# Fitting a minibinder to diphthine synthase

A glutamate stands out at this site on a rosid diphthine synthase: it is a charged side chain beside a patch of valines, a phenylalanine and a methionine. A 71-residue minibinder was varied against this surface, and each variant was compared with the best design so far, called the reference. Every structure, gain, loss and tie described here was computed rather than measured.

Target sequence: MTINTAIEQLLEVVEKHGESAYNEDTDCVGFARLGSEDQMIVAGTMKQLLTVDFGKPLHCLVIVGKTHPVEDEMLEFYRI

Starting binder: GAADALDDDDDWIPLLVIAADGDDIYRGLVRMSLSGDVEVVSARSSRDDPDAREILEEAAELFARLLRAAR

Computed backbone of the complex, before any changes:
């Protein structure tokens, strides 16, 4: 499973049920190969990350709930 | 508040974490403090893997490390 597939499945749930703790505009962070020299870290909305090619595994997706100003600054640093 | 303007419960940020390792899918609700402490609230895996909690915790700790670096 990839980050893109995970997002597709999560958004299918939203479309089917119409309500959820998240939607395509919810901020999230995708990680690939974390800890490696070629790691990839991308922040954006769930919709935005659908178009990102994270490459090789391992993949991790973090969907961010309530944020404080420090978290917002971090998200902007990695945002596409 | 002074040095801790938020109480301990308000300092925790809820995260929904999904990790994939081959055919295994791990999903969990995690909370993270501003100081980088991580607590896995619930953890599930596609194969009832007993290590699911650790895997989700490691992912959340890496996110917390990035947050600390931004401060």
């Amino acid at each position: 499973m990839t980050i893109n597939t995970a997002i597709e499945q999560l958004l299918e749930v939203v479309e089917k049920h119409g309500e959820s703790a998240y939607n395509e505009d919810t901020d999230c962070v995708g990680f690939a190969r974390l800890g490696s020299e070629d790691q990839m870290i991308v922040a954006g909305t769930m919709k935005q990350l659908l178009t990102v090619d994270f490459g090789k595994p391992l993949h991790c997706l973090v969907i961010v709930g309530k944020t404080h100003p420090v978290e917002d600054e971090m998200l902007e640093f990695y945002r596409i | 508040g002074a040095a801790d303007a938020l109480d301990d419960d308000d300092d925790w940020i809820p995260l929904l974490v999904i990790a994939a390792d081959g055919d295994d899918i791990y999903r969990g609700l995690v909370r993270m403090s501003l100081s980088g402490d991580v607590e896995v609230v619930s953890a599930r895996s596609s194969r009832d893997d007993p290590d699911a909690r650790e895997i989700l915790e490691e992912a959340a700790e890496l996110f917390a490390r990035l947050l600390r670096a931004a401060r």

At the start, the binder's first strand made backbone hydrogen bonds to target H59, L61, I63 and G65. Its second helix lay across the hydrophobic patch, which includes target V29, F31, V62 and M74, next to the glutamate, E71.

## 1. Positions 62 and 63

Swapping L to D at position 62 and F to Y at position 63, in the second helix, gave a predicted gain in affinity. Y63 kept most of phenylalanine's hydrophobic contacts, gave up target F31 and hydrogen-bonded to target E71. D62 still touched target L34 and added F31, while binder P14 lost its backbone bond to target G65. Tyrosine plausibly suited a greasy patch with a carboxylate at its rim, though neither swap was tested alone here. Both were kept.

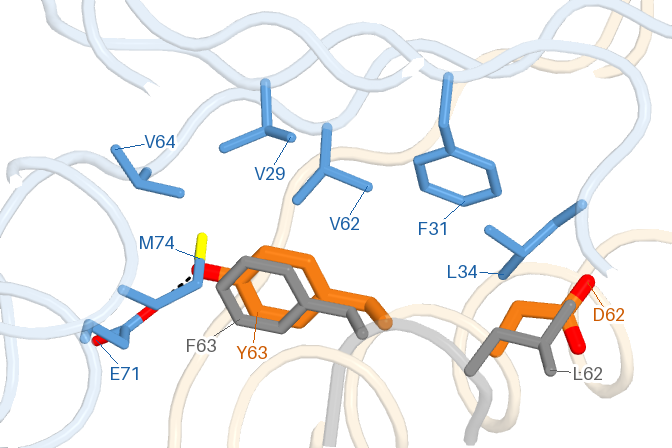
F to Y at position 63 and L to D at position 62 (old side chains gray, new orange), with target residues including F31, V62 and E71 in blue. In every panel, a dashed line is a polar contact in that particular model; some don't hold up in repeat predictions, and the text doesn't count them.

## 2. Position 63

Changing Y to H at position 63 loosened the modelled hold, and tyrosine stayed. Histidine retained target V29 and V62 but lost V64, M74 and the E71 hydrogen bond. The smaller ring probably could not span the patch.

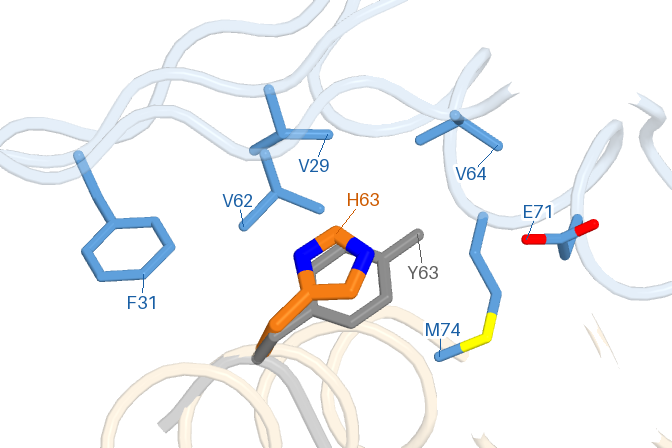
Y to H at position 63, with target V29, V62, E71 and M74.

## 3. Positions 18, 19 and 20

With I to V at position 18, A to V at position 19 and A to P at position 20, the binder was predicted to be stronger and became the reference. Along the first strand, V18 preserved contacts with target L10 and L61, and V19 remained peripheral. Proline, which lacks an amide hydrogen, gave up the backbone bond to target H59 but nestled against M1, T2 and H59. That packing, or a stiffer backbone, may have repaid the loss.

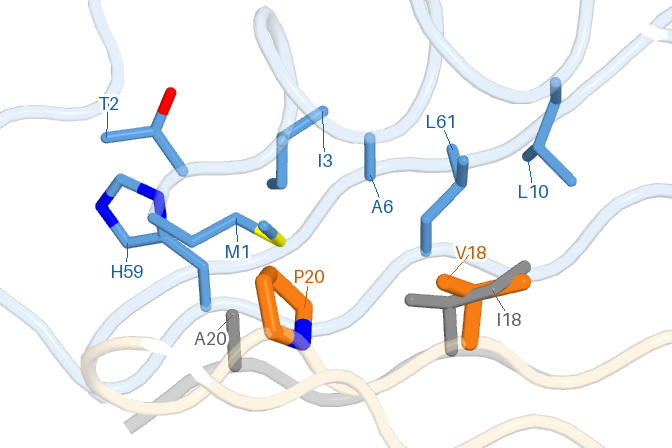
I to V at position 18 and A to P at position 20, with target M1, L10, H59 and L61.

## 4. Positions 13, 63 and 71

The computed effect of I to A at position 13, Y to H at position 63 and R to Q at position 71 was strongly negative, and none was kept. A13 lost isoleucine's packing against target H68 and E71, H63 again missed target E71, and Q71 still met target V70. Trimming position 13 may have compounded the histidine penalty.

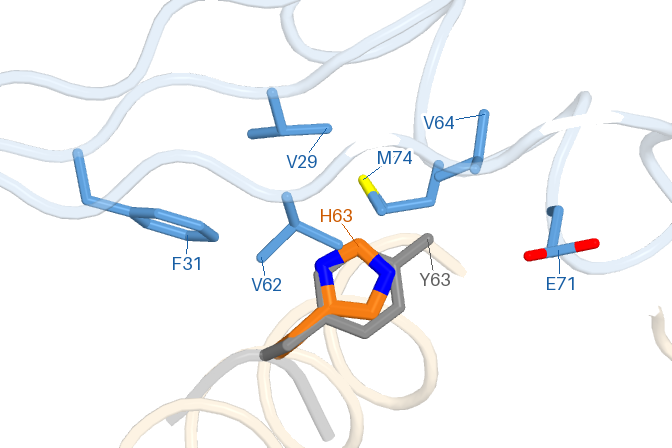
Y to H at position 63, with target F31, V62, E71 and M74.

## 5. Positions 63 and 67

Against the reference, Y to K at position 63 with L to F at position 67 lost heavily on predicted binding and was dropped. Both original residues had touched target E71 and M74. The variant could not be placed reliably, so its contacts offered no explanation.

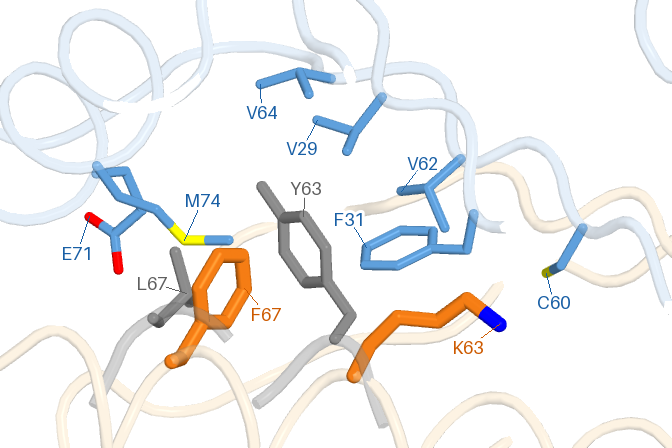
Y to K at position 63 and L to F at position 67, with target V62, E71 and M74.

## 6. Positions 14, 66 and 70

In the model, P to A at position 14, L to A at position 66 and A to E at position 70 likely diminished binding, leaving the reference unchanged. A66 lost target F31 and I41, while E70 traded target M74 for a hydrogen bond to Y78. Position 14 stayed marginal, but the binder shifted and its W12 replaced I13 against target H68 and E71, making blame hard to assign.

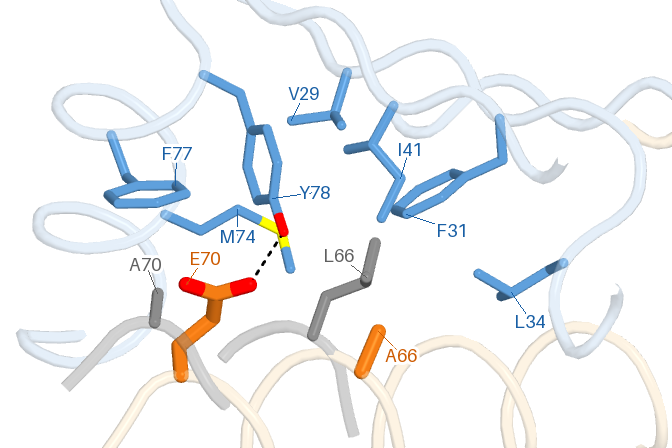
L to A at position 66 and A to E at position 70, with target F31, I41, M74 and Y78.

## 7. Positions 15, 16 and 25

Swapping L to M at position 15, L to F at position 16 and I to M at position 25 left predicted affinity about the same, so the reference stood. M15 kept target V62, and F16 kept target I63 but lost Y22. On the second strand, M25 added target Q9 and L10. Gains and losses may have cancelled.

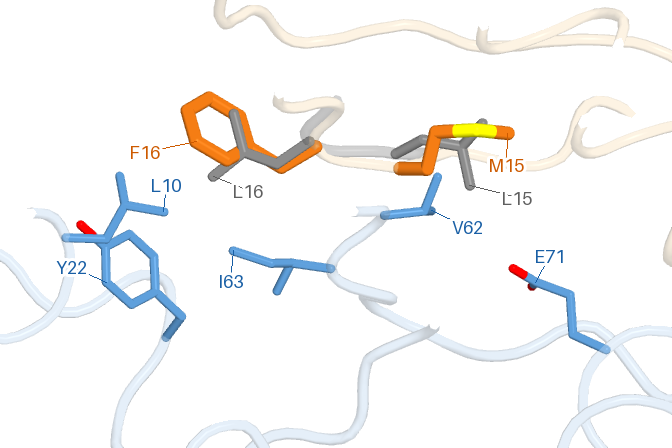
L to F at position 16 and L to M at position 15, with target Y22, V62 and I63.

## 8. Positions 19, 27 and 63

Changing V to H at position 19, R to V at position 27 and Y to I at position 63 greatly loosened the predicted hold, and all were discarded. Of the replaced residues, only Y63 had substantial contacts, and isoleucine cannot supply its hydrogen bond. With no dependable bound structure, that explanation remained a guess.

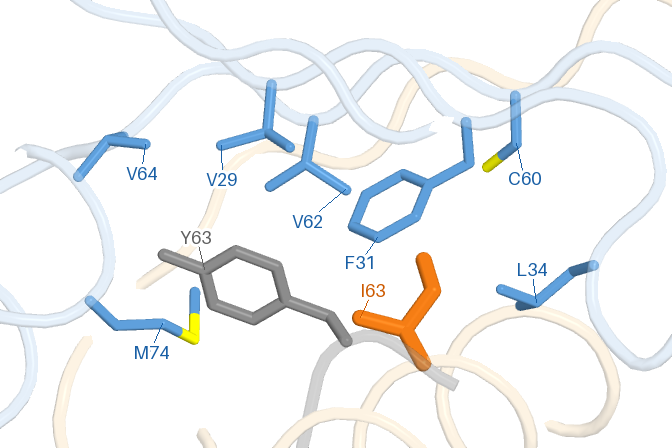
Y to I at position 63, with target V29, F31, V62 and M74.

## 9. Positions 15, 20 and 70

With L to P at position 15, P to A at position 20 and A to L at position 70, the binder was predicted to be weaker and was set aside. P15 only grazed target V62, which leucine had packed against. A20 regained the backbone bond to target H59 but lost M1, and L70 added target F77. A mid-strand proline may have disturbed the pairing, though no swap was isolated.

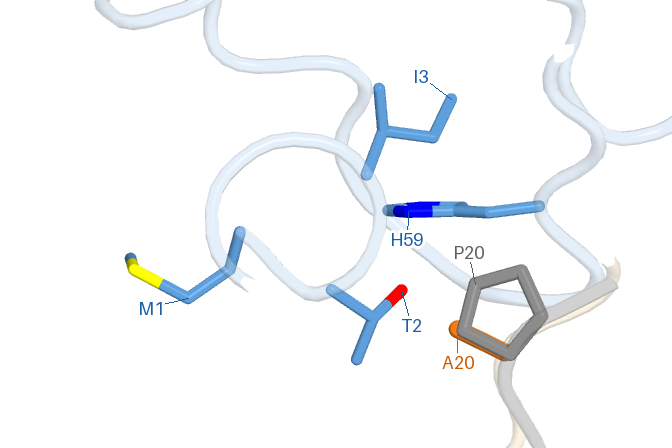
P to A at position 20, with target M1, T2, I3 and H59.

## 10. Positions 6, 13 and 25

The computed outcome of L to Y at position 6, I to H at position 13 and I to W at position 25 was roughly flat, and the reference remained. H13 lost target H68 but hydrogen-bonded to E71, perhaps an even trade. W25 kept target M1 and lost A6. Position 6 made no lasting contact either way.

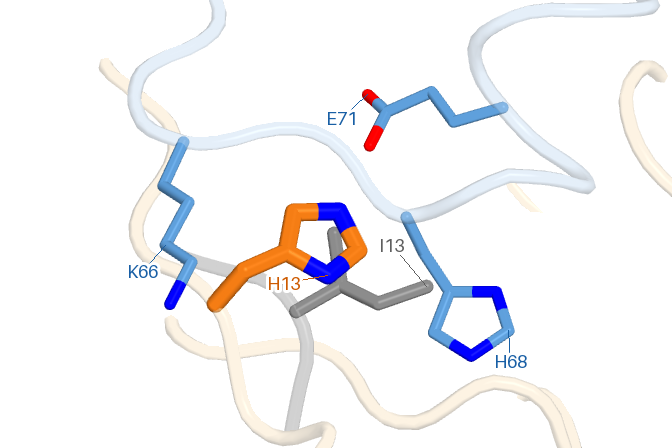
I to H at position 13, with target K66, H68 and E71.

## 11. Positions 15, 25 and 46

Against the reference, L to I at position 15, I to L at position 25 and S to E at position 46 won on predicted binding and were carried forward. I15 still touched target V62, L25 kept target M1 but lost A6, and loop position 46 stayed off the interface. Binder P14 recovered its bond to target G65, and binder L66 exchanged target F31 and L34 for Y78. Isoleucine branches near the backbone and favors strands, so it may have steadied the pairing.

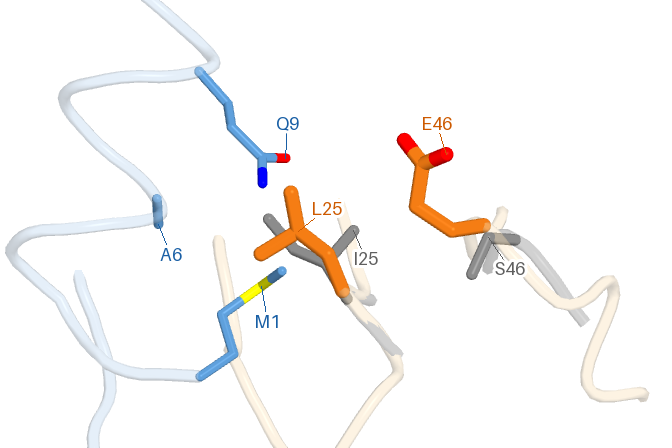
I to L at position 25 and S to E at position 46, with target M1, A6 and Q9.

## 12. Position 41

In the model, V to R at position 41 likely had no effect on binding, and valine stayed. Neither side chain on this third strand steadily engaged the target, which fits the tie.

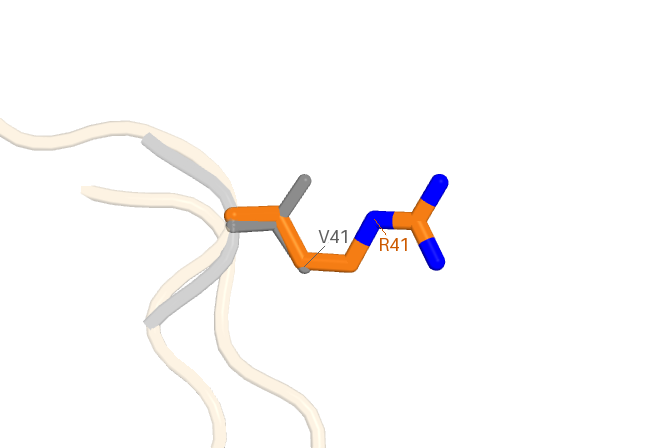
V to R at position 41, with no target residue near enough to draw.

## 13. Position 63

Swapping Y to M at position 63 caused a large predicted loss of affinity and was rejected. Methionine touched target F31 and V62 but gave up V29, M74 and the E71 hydrogen bond. Hydrophobicity alone apparently could not replace a rigid ring with a polar tip.

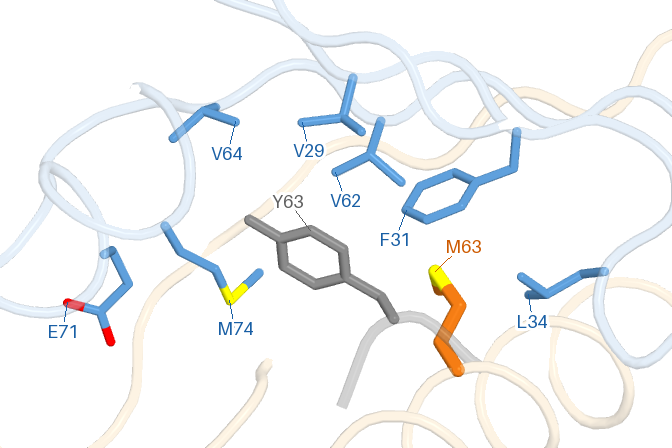
Y to M at position 63, with target F31, V62, E71 and M74.

## 14. Positions 18 and 20

Changing V to I at position 18 and P to A at position 20 loosened the modelled hold, so neither reversal was kept. I18 added target I63, while A20 regained the backbone bond to target H59 but lost packing against I3 and H59. As in variant 9, removing proline accompanied a loss, again alongside another change.

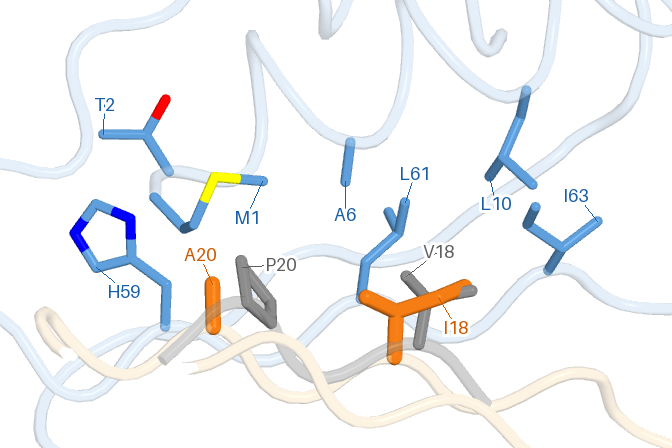
V to I at position 18 and P to A at position 20, with target M1, H59, L61 and I63.

## 15. Position 11

With D to E at position 11, the binder was predicted to be stronger and became the reference. This loop residue kept its charge and grew longer, yet only brushed target H68, where aspartate had packed. The contacts did not explain the gain.

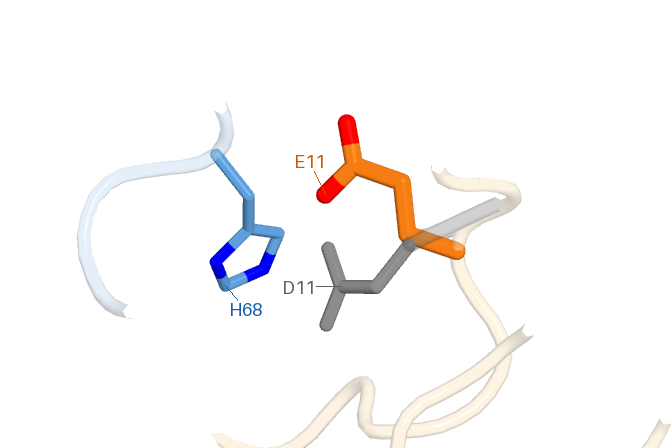
D to E at position 11, with target H68.

## 16. Position 15

The computed effect of I to L at position 15 was strongly negative for binding, and isoleucine stayed. Both isomers touched target V62, but binder P14 lost its bond to target G65. This isolated swap supported the idea that isoleucine steadied the strand. Context probably mattered too, since the starting design made that bond with leucine.

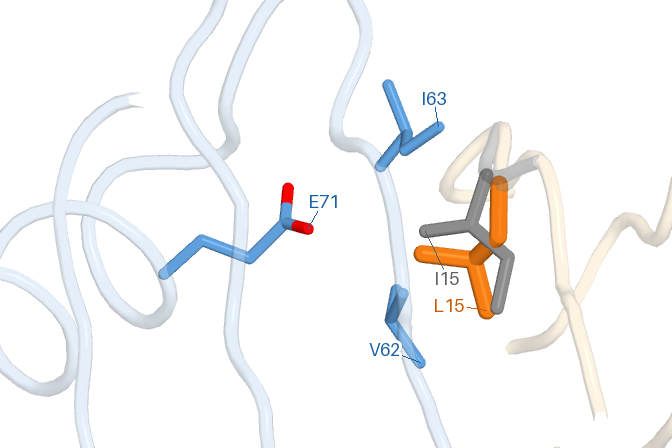
I to L at position 15, with target V62, I63 and E71.

## 17. Positions 24 and 25

Against the reference, D to G at position 24 with L to Y at position 25 lost on predicted binding and was dropped. Position 24 stayed marginal and Y25 added target L10 to M1, but the bond from binder P14 to target G65 disappeared. Glycine's flexibility may have unsettled the sheet.

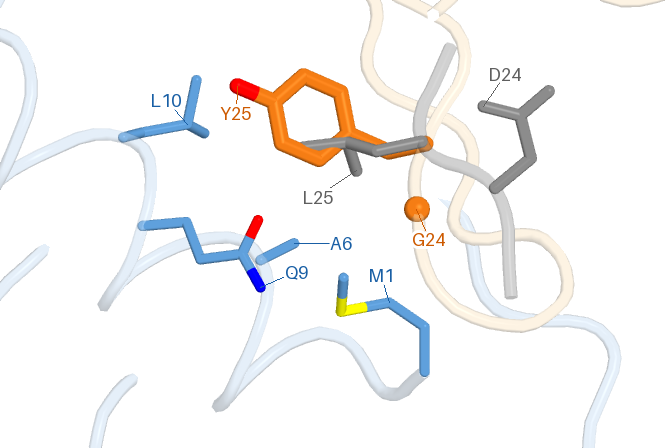
L to Y at position 25 and D to G at position 24, with target M1, A6, Q9 and L10.

## What this target wants

The best design was variant 15, which also carried the swaps from variants 1, 3 and 11. It was predicted to bind far better than the start, with a confidently modelled interface.

Final binder: GAADALDDDDEWIPILVVVPDGDDLYRGLVRMSLSGDVEVVSARSERDDPDAREILEEAAEDYARLLRAAR

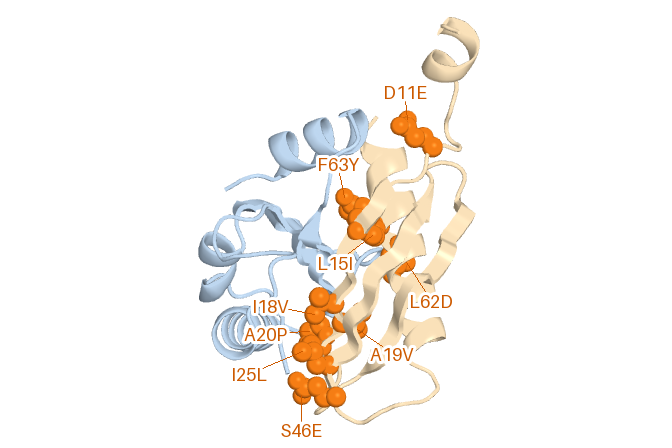
The final complex, with the target pale blue, the binder pale orange and side chains that differ from the start as orange spheres.

The predictions favored a binder strand paired with target L61, I63 and G65, carrying hydrophobic side chains at positions 13, 16 and 18 and specifically isoleucine at 15. Proline at 20, against the target's N-terminus and H59, was favored together with valine at 18. Glutamate was preferred to aspartate at 11, for unclear reasons.

On the helix, they favored tyrosine at 63, covering the hydrophobic patch while hydrogen-bonding to target E71, with leucines at 66 and 67 packing alongside. The clearest things to avoid were histidine or methionine at 63 and leucine at 15. Alanine at 13 or 66, proline at 15 and glycine at 24 were also suspect, though each was tried only alongside other swaps.